# Designing a minibinder for a Flavobacteriales TonB C-terminal domain-containing protein

The target is a TonB C-terminal domain-containing protein from unclassified Flavobacteriales.

Target sequence: MSLNNSKKKKFIQKSEYPGGIEGLRSFIKNNLKYPQKALENKIEGNVLVKYKVNSIGEIFNIQIIQGLGFGCDEEAIRIIKKLKYPKLLNRKIKVTTNKKISIKFRLPKRRDNIVINYQIIK

Starting binder sequence: SSIISILASLASQKGVKHYEDYLALVALARAKEKGADPRALARQVDRLRRMARREYRDEPEILRIKERMFRAARRFILSN

Predicted structure:
Amino acid sequence: MSLNNSKKKKFIQKSEYPGGIEGLRSFIKNNLKYPQKALENKIEGNVLVKYKVNSIGEIFNIQIIQGLGFGCDEEAIRIIKKLKYPKLLNRKIKVTTNKKISIKFRLPKRRDNIVINYQIIK
Amino acid sequence: SSIISILASLASQKGVKHYEDYLALVALARAKEKGADPRALARQVDRLRRMARREYRDEPEILRIKERMFRAARRFILSN
């Protein structure tokens, strides 16, 4: 393996979430709190968020690209603010990494194994 | 309605795991509003409660919130 090839790959080092995409998805799923207004109105969909990460792992410039409303946009921002990115090994090189993620708001299926017999009594 | 708001408020405190019970309880509360038999609806709430006690036996914080949801729904269903 040539030393030049190794050095070139290090020049394009970017901030990555621990555990990659799977780690990020797991964190989002485990930390998402469905907003009360979204529950009341049965709102489902995706919030598309863009943000930047600097070389010391700080998140900044969070932007909602496509919102959902009903408190979902604020919840998406709250989750992004809780993400913890590692510091890059060479902090003398100031690198900004652009991230774009979709945060899914999906309600589970109602319990189908519960028999609800609606008999109106008049 | 105020019962739906109460149930949604409780469900939003803990995250995803209690949304299936929220959805079922909203359906039962709406059936009460359409004139379904309150005692039959209360039995369905009790069935959901027994299922949740088995399913979340080892997660008492989740079960505590679900119990509050079951009690609120049952009280609404049996009210005049």
């Amino acid at each position: 393996m040539s030393l030049n090839n190794s050095k070139k790959k290090k020049f394009i080092q970017k901030s990555e979430y621990p555990g990659g995409i799977e780690g990020l998805r797991s964190f989002i799923k485990n930390n998402l709190k469905y907003p009360q207004k979204a529950l009341e109105n049965k709102i489902e969909g995706n919030v598309l968020v863009k943000y930047k990460v600097n070389s010391i792992g700080e998140i900044f410039n969070i932007q909602i690209i496509q919102g959902l409303g009903f408190g979902c946009d604020e919840e998406a921002i709250r989750i992004i603010k809780k993400l913890k990115y590692p510091k890059l090994l060479n902090r003398k090189i100031k690198v900004t990494t652009n991230k774009k993620i979709s945060i899914k708001f999906r309600l589970p299926k109602r319990r189908d194994n519960i028999v609800i017999n609606y008999q109106i009594i008049k | 309605s105020s019962i739906i708001s109460i149930l949604a408020s409780l469900a939003s405190q803990k995250g995803v795991k209690h949304y299936e019970d929220y959805l079922a309880l909203v359906a039962l509360a709406r059936a009460k509003e359409k004139g379904a038999d309150p005692r039959a609806l209360a039995r369905q709430v009790d069935r959901l409660r027994r299922m949740a006690r088995r399913e979340y036996r080892d997660e008492p914080e989740i079960l505590r919130i679900k119990e509050r949801m079951f009690r609120a729904a049952r009280r609404f269903i049996l009210s005049n």

All structures and binding effects described here are computed estimates that have not been tested in the laboratory.

## 1. Q13L and L28F

What happens when the starting binder, our first working design, takes Q13L and L28F?

Prediction: The pair is deleterious and is dropped. Originally, binder Gln13 in helix 1 grazes target Lys33, and binder Leu28 in helix 2 rests against target Ile116. Phenylalanine may be too bulky there, but the model cannot place this design reliably.

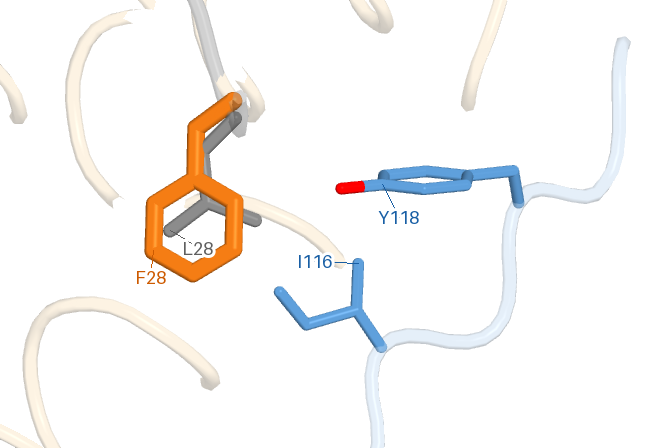
L28F laid onto the earlier pose near target Ile116 and Tyr118, with the old side chain gray, the new one orange and target residues blue. Here and below, any dashes link polar atoms that lie close in one sampled model; the text follows the consensus of the predictions, so the two can differ.

## 2. S1Q and I4P

How do S1Q and I4P, at the binder's N-terminus, affect binding?

Prediction: Binding becomes less likely, by the model, so the working design stands. Neither original residue holds a steady target contact, yet the pose becomes uncertain. Proline lacks a backbone hydrogen-bond donor and might disturb helix 1 beside binder Ser5, which hydrogen-bonds to target Glu40.

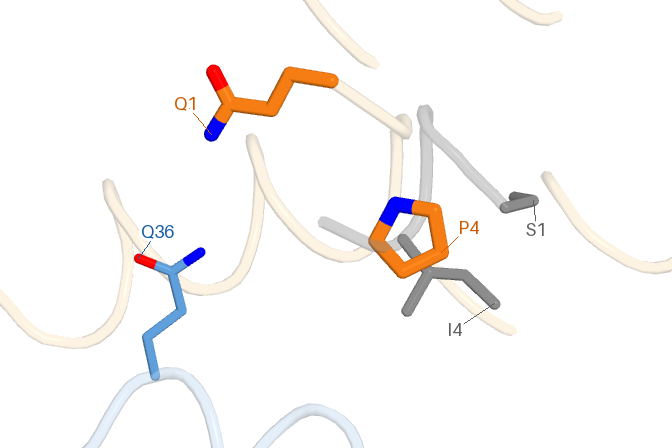
I4P and S1Q, shown with target Gln36.

## 3. S12V and Y19F

What follows when S12V in helix 1 and Y19F in helix 2 each remove a hydroxyl?

Prediction: The combination is deleterious and is set aside. Binder Ser12 brushes target Lys33 through Gln36, and Leu39. Binder Tyr19 nestles against target Tyr34, Leu39 and Pro108 and hydrogen-bonds to the Tyr34 backbone. Losing either hydroxyl could matter, but no dependable pose emerges.

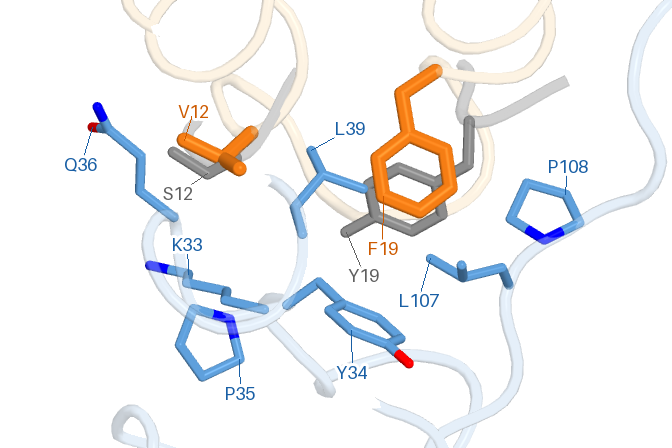
Y19F and S12V, with target residues including Tyr34, Gln36, Leu39 and Pro108.

## 4. K14M and D37N

Both K14M and D37N remove a charge from a binder loop. What is the effect?

Prediction: The pair is strongly beneficial and becomes the working design. Binder position 14 has no steady target contact before or after, and position 37 loses its faint touch on target Gln119. Elsewhere, binder Val16, Lys34 and Leu48 gain contact with target Tyr34, Tyr118 and Arg111, respectively, while binder Tyr19 loses its hydrogen bond. The benefit appears indirect and cannot be assigned to either mutation.

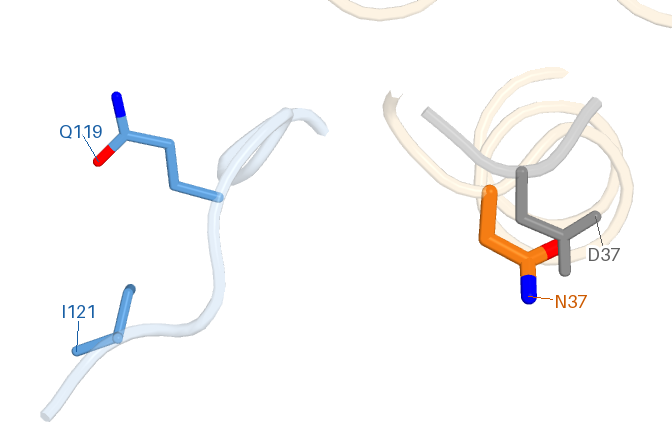
D37N, shown with target Gln119 and Ile121.

## 5. A11V and L28V

How does the binder fare with A11V in helix 1 and L28V in helix 2?

Prediction: It is far less likely to bind, by the model, and neither mutation is kept. In the working design, binder Ala11 only skims target Leu39, and binder Leu28 has no steady partner. These contacts do not explain why the pose becomes unreliable, though valine's branching suits helices poorly.

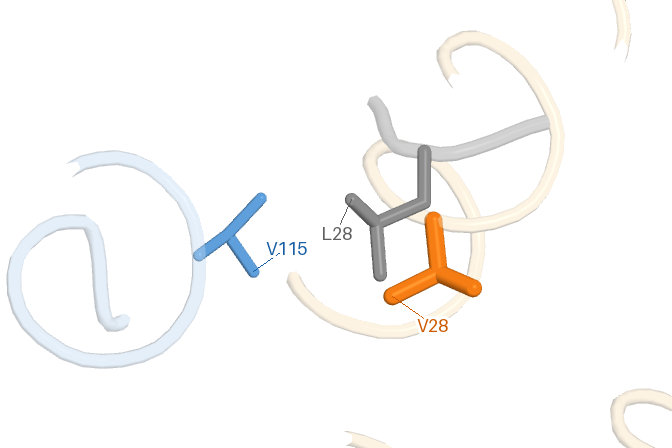
L28V, shown with target Val115.

## 6. V16A and E20A

What comes of trimming loop and helix 2 side chains with V16A and E20A?

Prediction: The effect is strongly deleterious, leaving the working design unchanged. Binder Val16 lies against target Tyr34 and Leu107, while binder Glu20 holds target Arg111 through packing, a salt bridge and a backbone-to-backbone hydrogen bond. The alanines make only glancing contacts, so lost hydrophobic packing and lost charge pairing may both contribute.

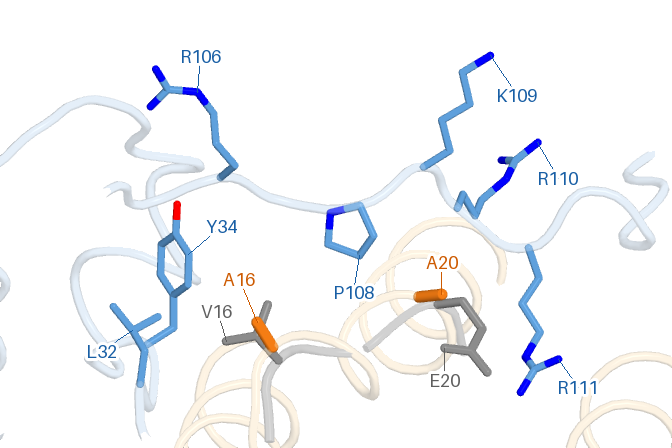
E20A and V16A, with target residues including Leu32, Tyr34, Pro108 and Arg111.

## 7. Y22M and L23Y

What if Y22M and L23Y shift a tyrosine one place along helix 2?

Prediction: Binding is much less likely, by the model, and both are discarded. Binder Tyr22 leans on target Leu39 and hydrogen-bonds to its backbone, while binder Leu23 fits against target Leu107, Pro108 and Arg110. Methionine cannot replace the hydroxyl, and tyrosine may crowd the leucine's site, but the new pose is too uncertain to tell.

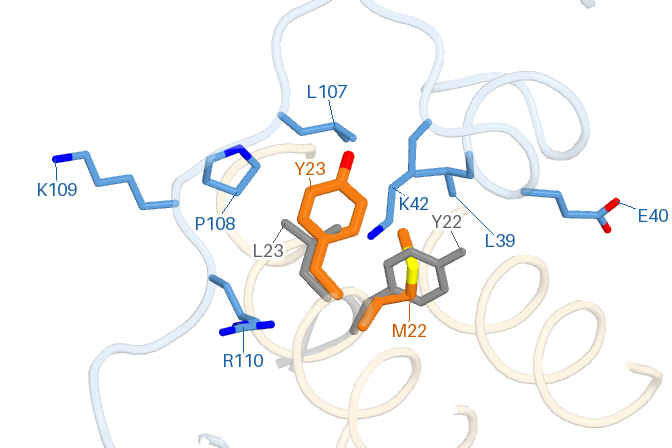
L23Y and Y22M laid onto the earlier pose, with target residues including Leu39, Leu107, Pro108 and Arg110.

## 8. E20Y

What does an aromatic ring do at binder position 20, through E20Y?

Prediction: It is strongly deleterious, so glutamate stays. Binder Tyr20 lies against target Pro108, Arg110 and Arg111, but gives up glutamate's salt bridge and backbone hydrogen bond to Arg111. The pose shifts, breaking binder Asp21's salt bridge to that arginine too. Packing apparently cannot replace charge pairing here.

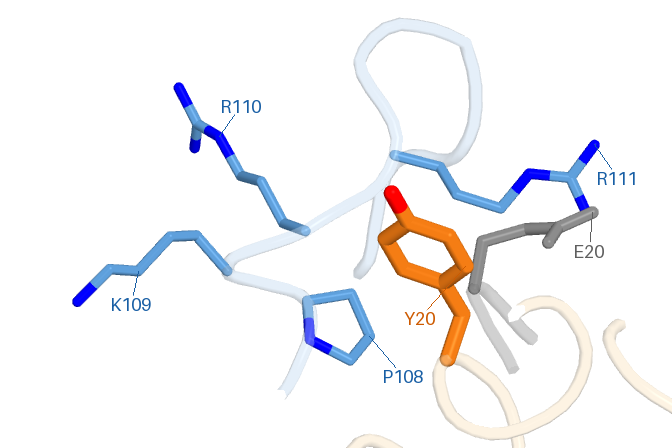
E20Y beside target Pro108, Lys109, Arg110 and Arg111.

## 9. D21N and A31S

How does helix 2 respond to D21N and A31S?

Prediction: The design is far less likely to bind, by the model, and is dropped. Binder Asp21 forms a salt bridge with target Arg111, whereas neutral Asn21 finds no steady partner. Binder Ala31 sits against target Tyr118, which the more polar Ser31 merely brushes. Either loss could be responsible.

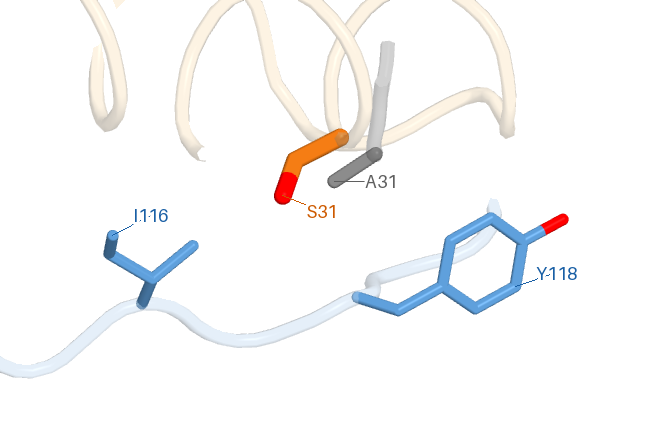
A31S near target Ile116 and Tyr118.

## 10. A8K and E20D

What results from adding a charge with A8K and shortening an acid with E20D?

Prediction: Together they are strongly deleterious, and neither is retained. Binder Ala8 in helix 1 tucks against target Leu39, where a long, charged lysine may fit badly. Binder Asp20 keeps its charge but may lack glutamate's reach toward target Arg111. With no reliable pose, both explanations remain tentative.

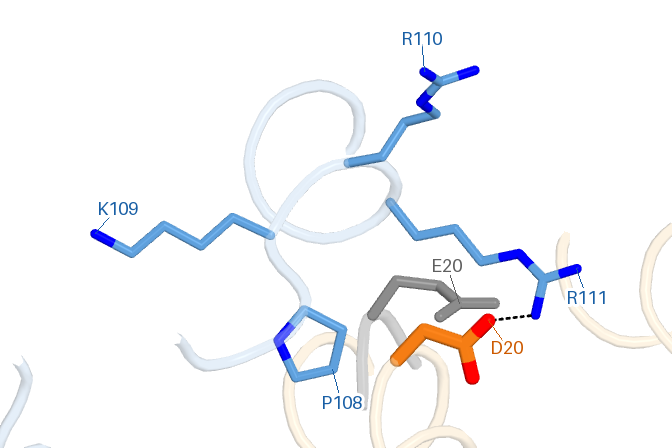
E20D, shown with target Pro108 through Arg111.

## 11. A24L

What does the larger side chain of A24L do in helix 2?

Prediction: This mutation is deleterious, and the working design keeps alanine. Binder Ala24 rests on target Arg110; leucine meets target Ile114 instead, and the pose shifts. Binder Asp21 loses its salt bridge, and binder Ala27 loses contact with target Arg110. A small residue probably lets the helix sit close.

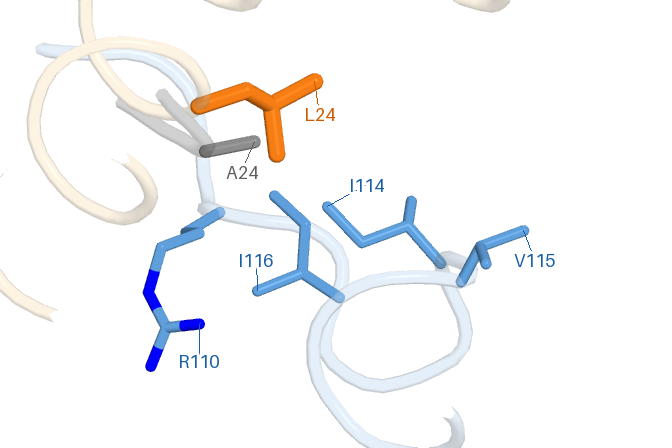
A24L near target Arg110, Ile114, Val115 and Ile116.

## 12. M51Q and K66P

What is the effect of M51Q in helix 3 with K66P in helix 4?

Prediction: The model makes binding less likely, so the pair is left behind. Binder Met51 lies against target Arg111, which glutamine scarcely reaches. Replacing binder Lys66 removes a positive charge near that arginine, but lost packing or a proline-distorted helix may outweigh any relief.

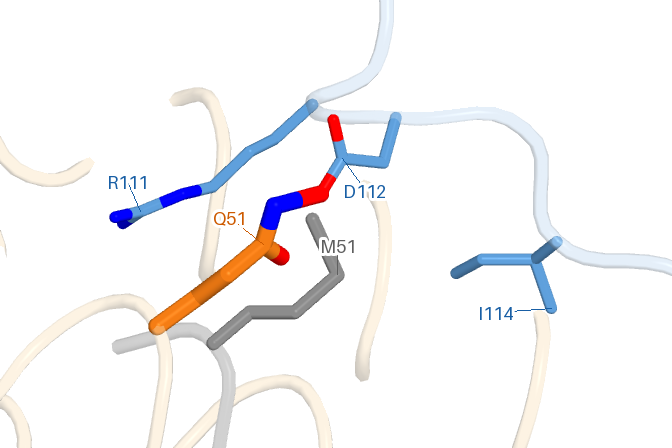
M51Q, shown with target Arg111, Asp112 and Ile114.

## 13. L23F and K66N

How does the design fare with L23F and K66N?

Prediction: The combination is strongly deleterious and is not adopted. Binder Asn66 removes the positive charge near target Arg111, while binder Phe23 brings a ring to leucine's site against target Leu107, Pro108 and Arg110. The pose becomes uncertain, as with L23Y. Crowding is plausible, although neither ring is tested alone.

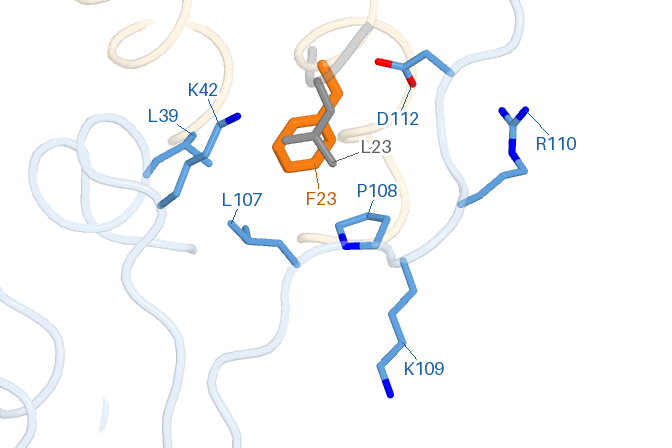
L23F, with target residues including Leu107, Pro108 and Arg110.

## 14. K34L

What changes when K34L makes a helix 2 position hydrophobic?

Prediction: The mutation is essentially neutral, and the working design stays as it is. Binder Lys34 lies along target Tyr118, whereas leucine only grazes the ring. This contact seems to contribute little.

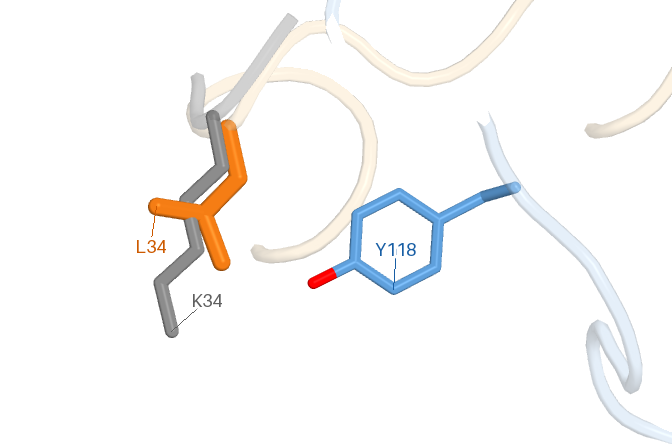
K34L beside target Tyr118.

## 15. Y22N

What happens when Y22N puts a small polar residue at binder position 22?

Prediction: Binding is far less likely, by the model, so tyrosine remains. No trustworthy pose is found. Asparagine can hydrogen-bond, but probably lacks the reach and surface with which binder Tyr22 engages both the backbone and the side chain of target Leu39.

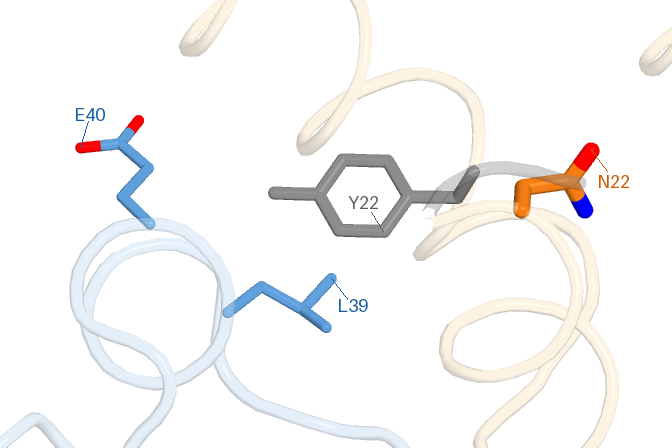
Y22N laid onto the earlier pose near target Leu39 and Glu40.

## 16. L23P

How does proline behave within helix 2, through L23P?

Prediction: It is deleterious and is not kept. Binder Pro23 retains leucine's contacts with target Pro108 and Arg110 but misses Leu107. Binder Val16 gains a backbone hydrogen bond with target Leu32, while binder Ala27 loses touch with target Arg110. Leucine likely both fills this site and supports the helix better.

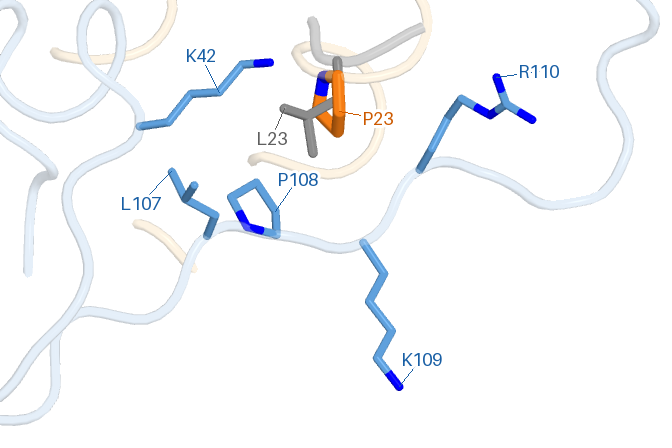
L23P, with target residues including Leu107, Pro108 and Arg110.

## 17. R30E and N37D

What follows from R30E in helix 2 and N37D, which restores the original loop aspartate?

Prediction: The pair is beneficial and becomes the working design. Binder Arg30 sits near the like-charged target Lys42, while Glu30 has no steady contact. Binder Asp37 brushes target Lys122, where Asn37 has no steady partner. Less repulsion from a positively charged target may explain the gain, though the mutations are not separated.

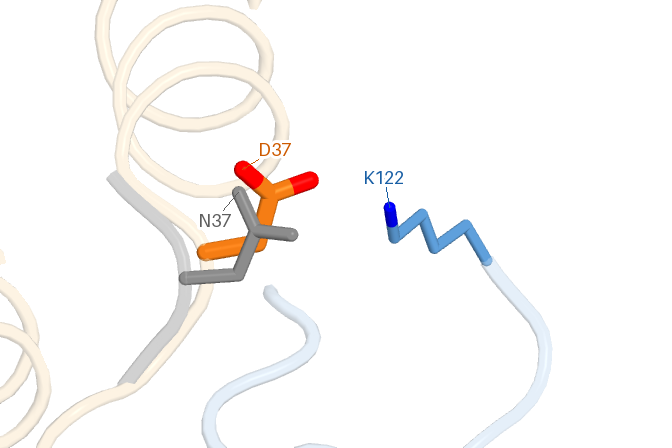
N37D near target Lys122.

## 18. A24R and M51V

What do A24R in helix 2 and M51V in helix 3 do together?

Prediction: They make binding less likely, by the model, and are discarded. Binder Ala24 touches target Arg110 and Ile114; arginine keeps the Ile114 contact but brings positive charge near target Arg110 and Arg111. Binder Val51 loses methionine's contacts with target Arg111 and Asn113, and binder Asp21's salt bridge disappears. Bulk, repulsion and lost packing could all contribute.

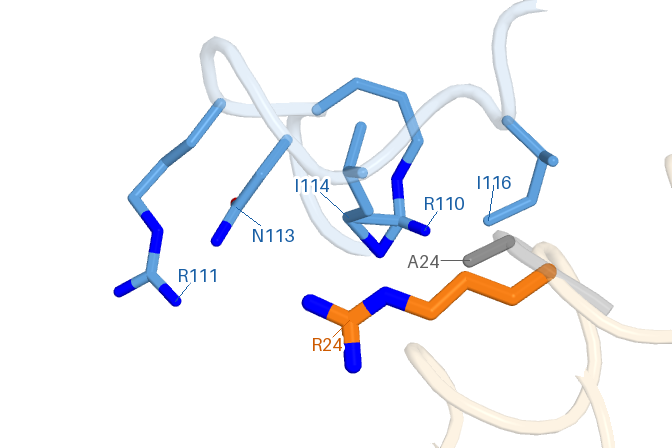
A24R, with target residues including Arg110, Arg111 and Ile114.

## 19. G15P

What does G15P do in the loop between helices 1 and 2?

Prediction: It is strongly beneficial and joins the working design. Binder Gly15 only skims target Leu32 and Lys33, whereas proline settles against target Asn30 and Asn31. Binder Lys17 gains a hydrogen bond to target Asn30, although binder Ala36 loses contact with target Tyr118. Proline probably adds contact surface while stiffening the loop in a useful shape.

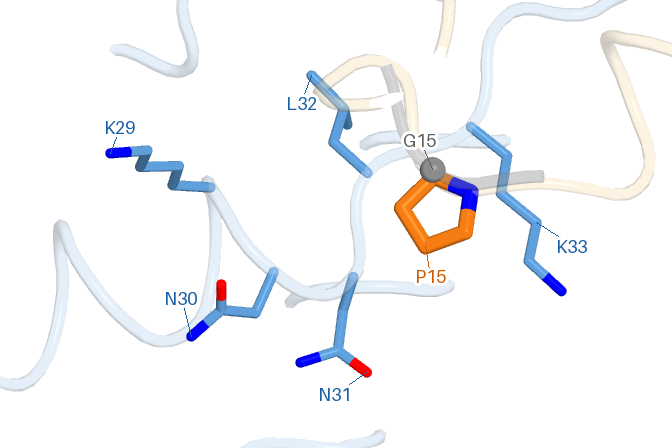
G15P beside target Lys29 through Lys33.

## What this target wants from a binder

The best design carries K14M, G15P and R30E. By the model, it is far more likely to bind than the starting binder, and its interface is predicted with confidence.

Final binder sequence: SSIISILASLASQMPVKHYEDYLALVALAEAKEKGADPRALARQVDRLRRMARREYRDEPEILRIKERMFRAARRFILSN

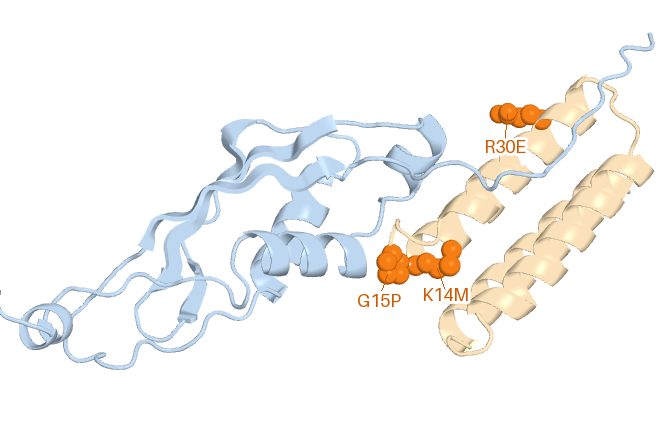
The final complex, with the target pale blue, the binder pale orange and side chains that differ from the start as orange spheres.

The predictions favor acidic side chains around target Arg111, supplied by binder Glu20, Asp21 and Glu55, with binder Met51 packed alongside. Support is clearest for Glu20; position 55 is never varied.

They also favor a close-fitting helix 2: tyrosine at binder position 22 against target Leu39, leucine at 23 against target Leu107, Pro108 and Arg110, and a small alanine at 24. Binder Val16 and Tyr19 cover target Tyr34, though their mutations are tested only in pairs. In the binder's first loop, proline at 15 extends the interface to target Asn30 and Asn31. Met14 and Glu30 arrive in favorable pairs without making steady contacts themselves.

The predictions argue against removing the acids facing target Arg111, replacing binder Tyr22, enlarging binder position 24 or putting proline at 23. More tentatively, they disfavor rings at binder position 23, proline in the other helices and added positive charge near the target's lysines and arginines.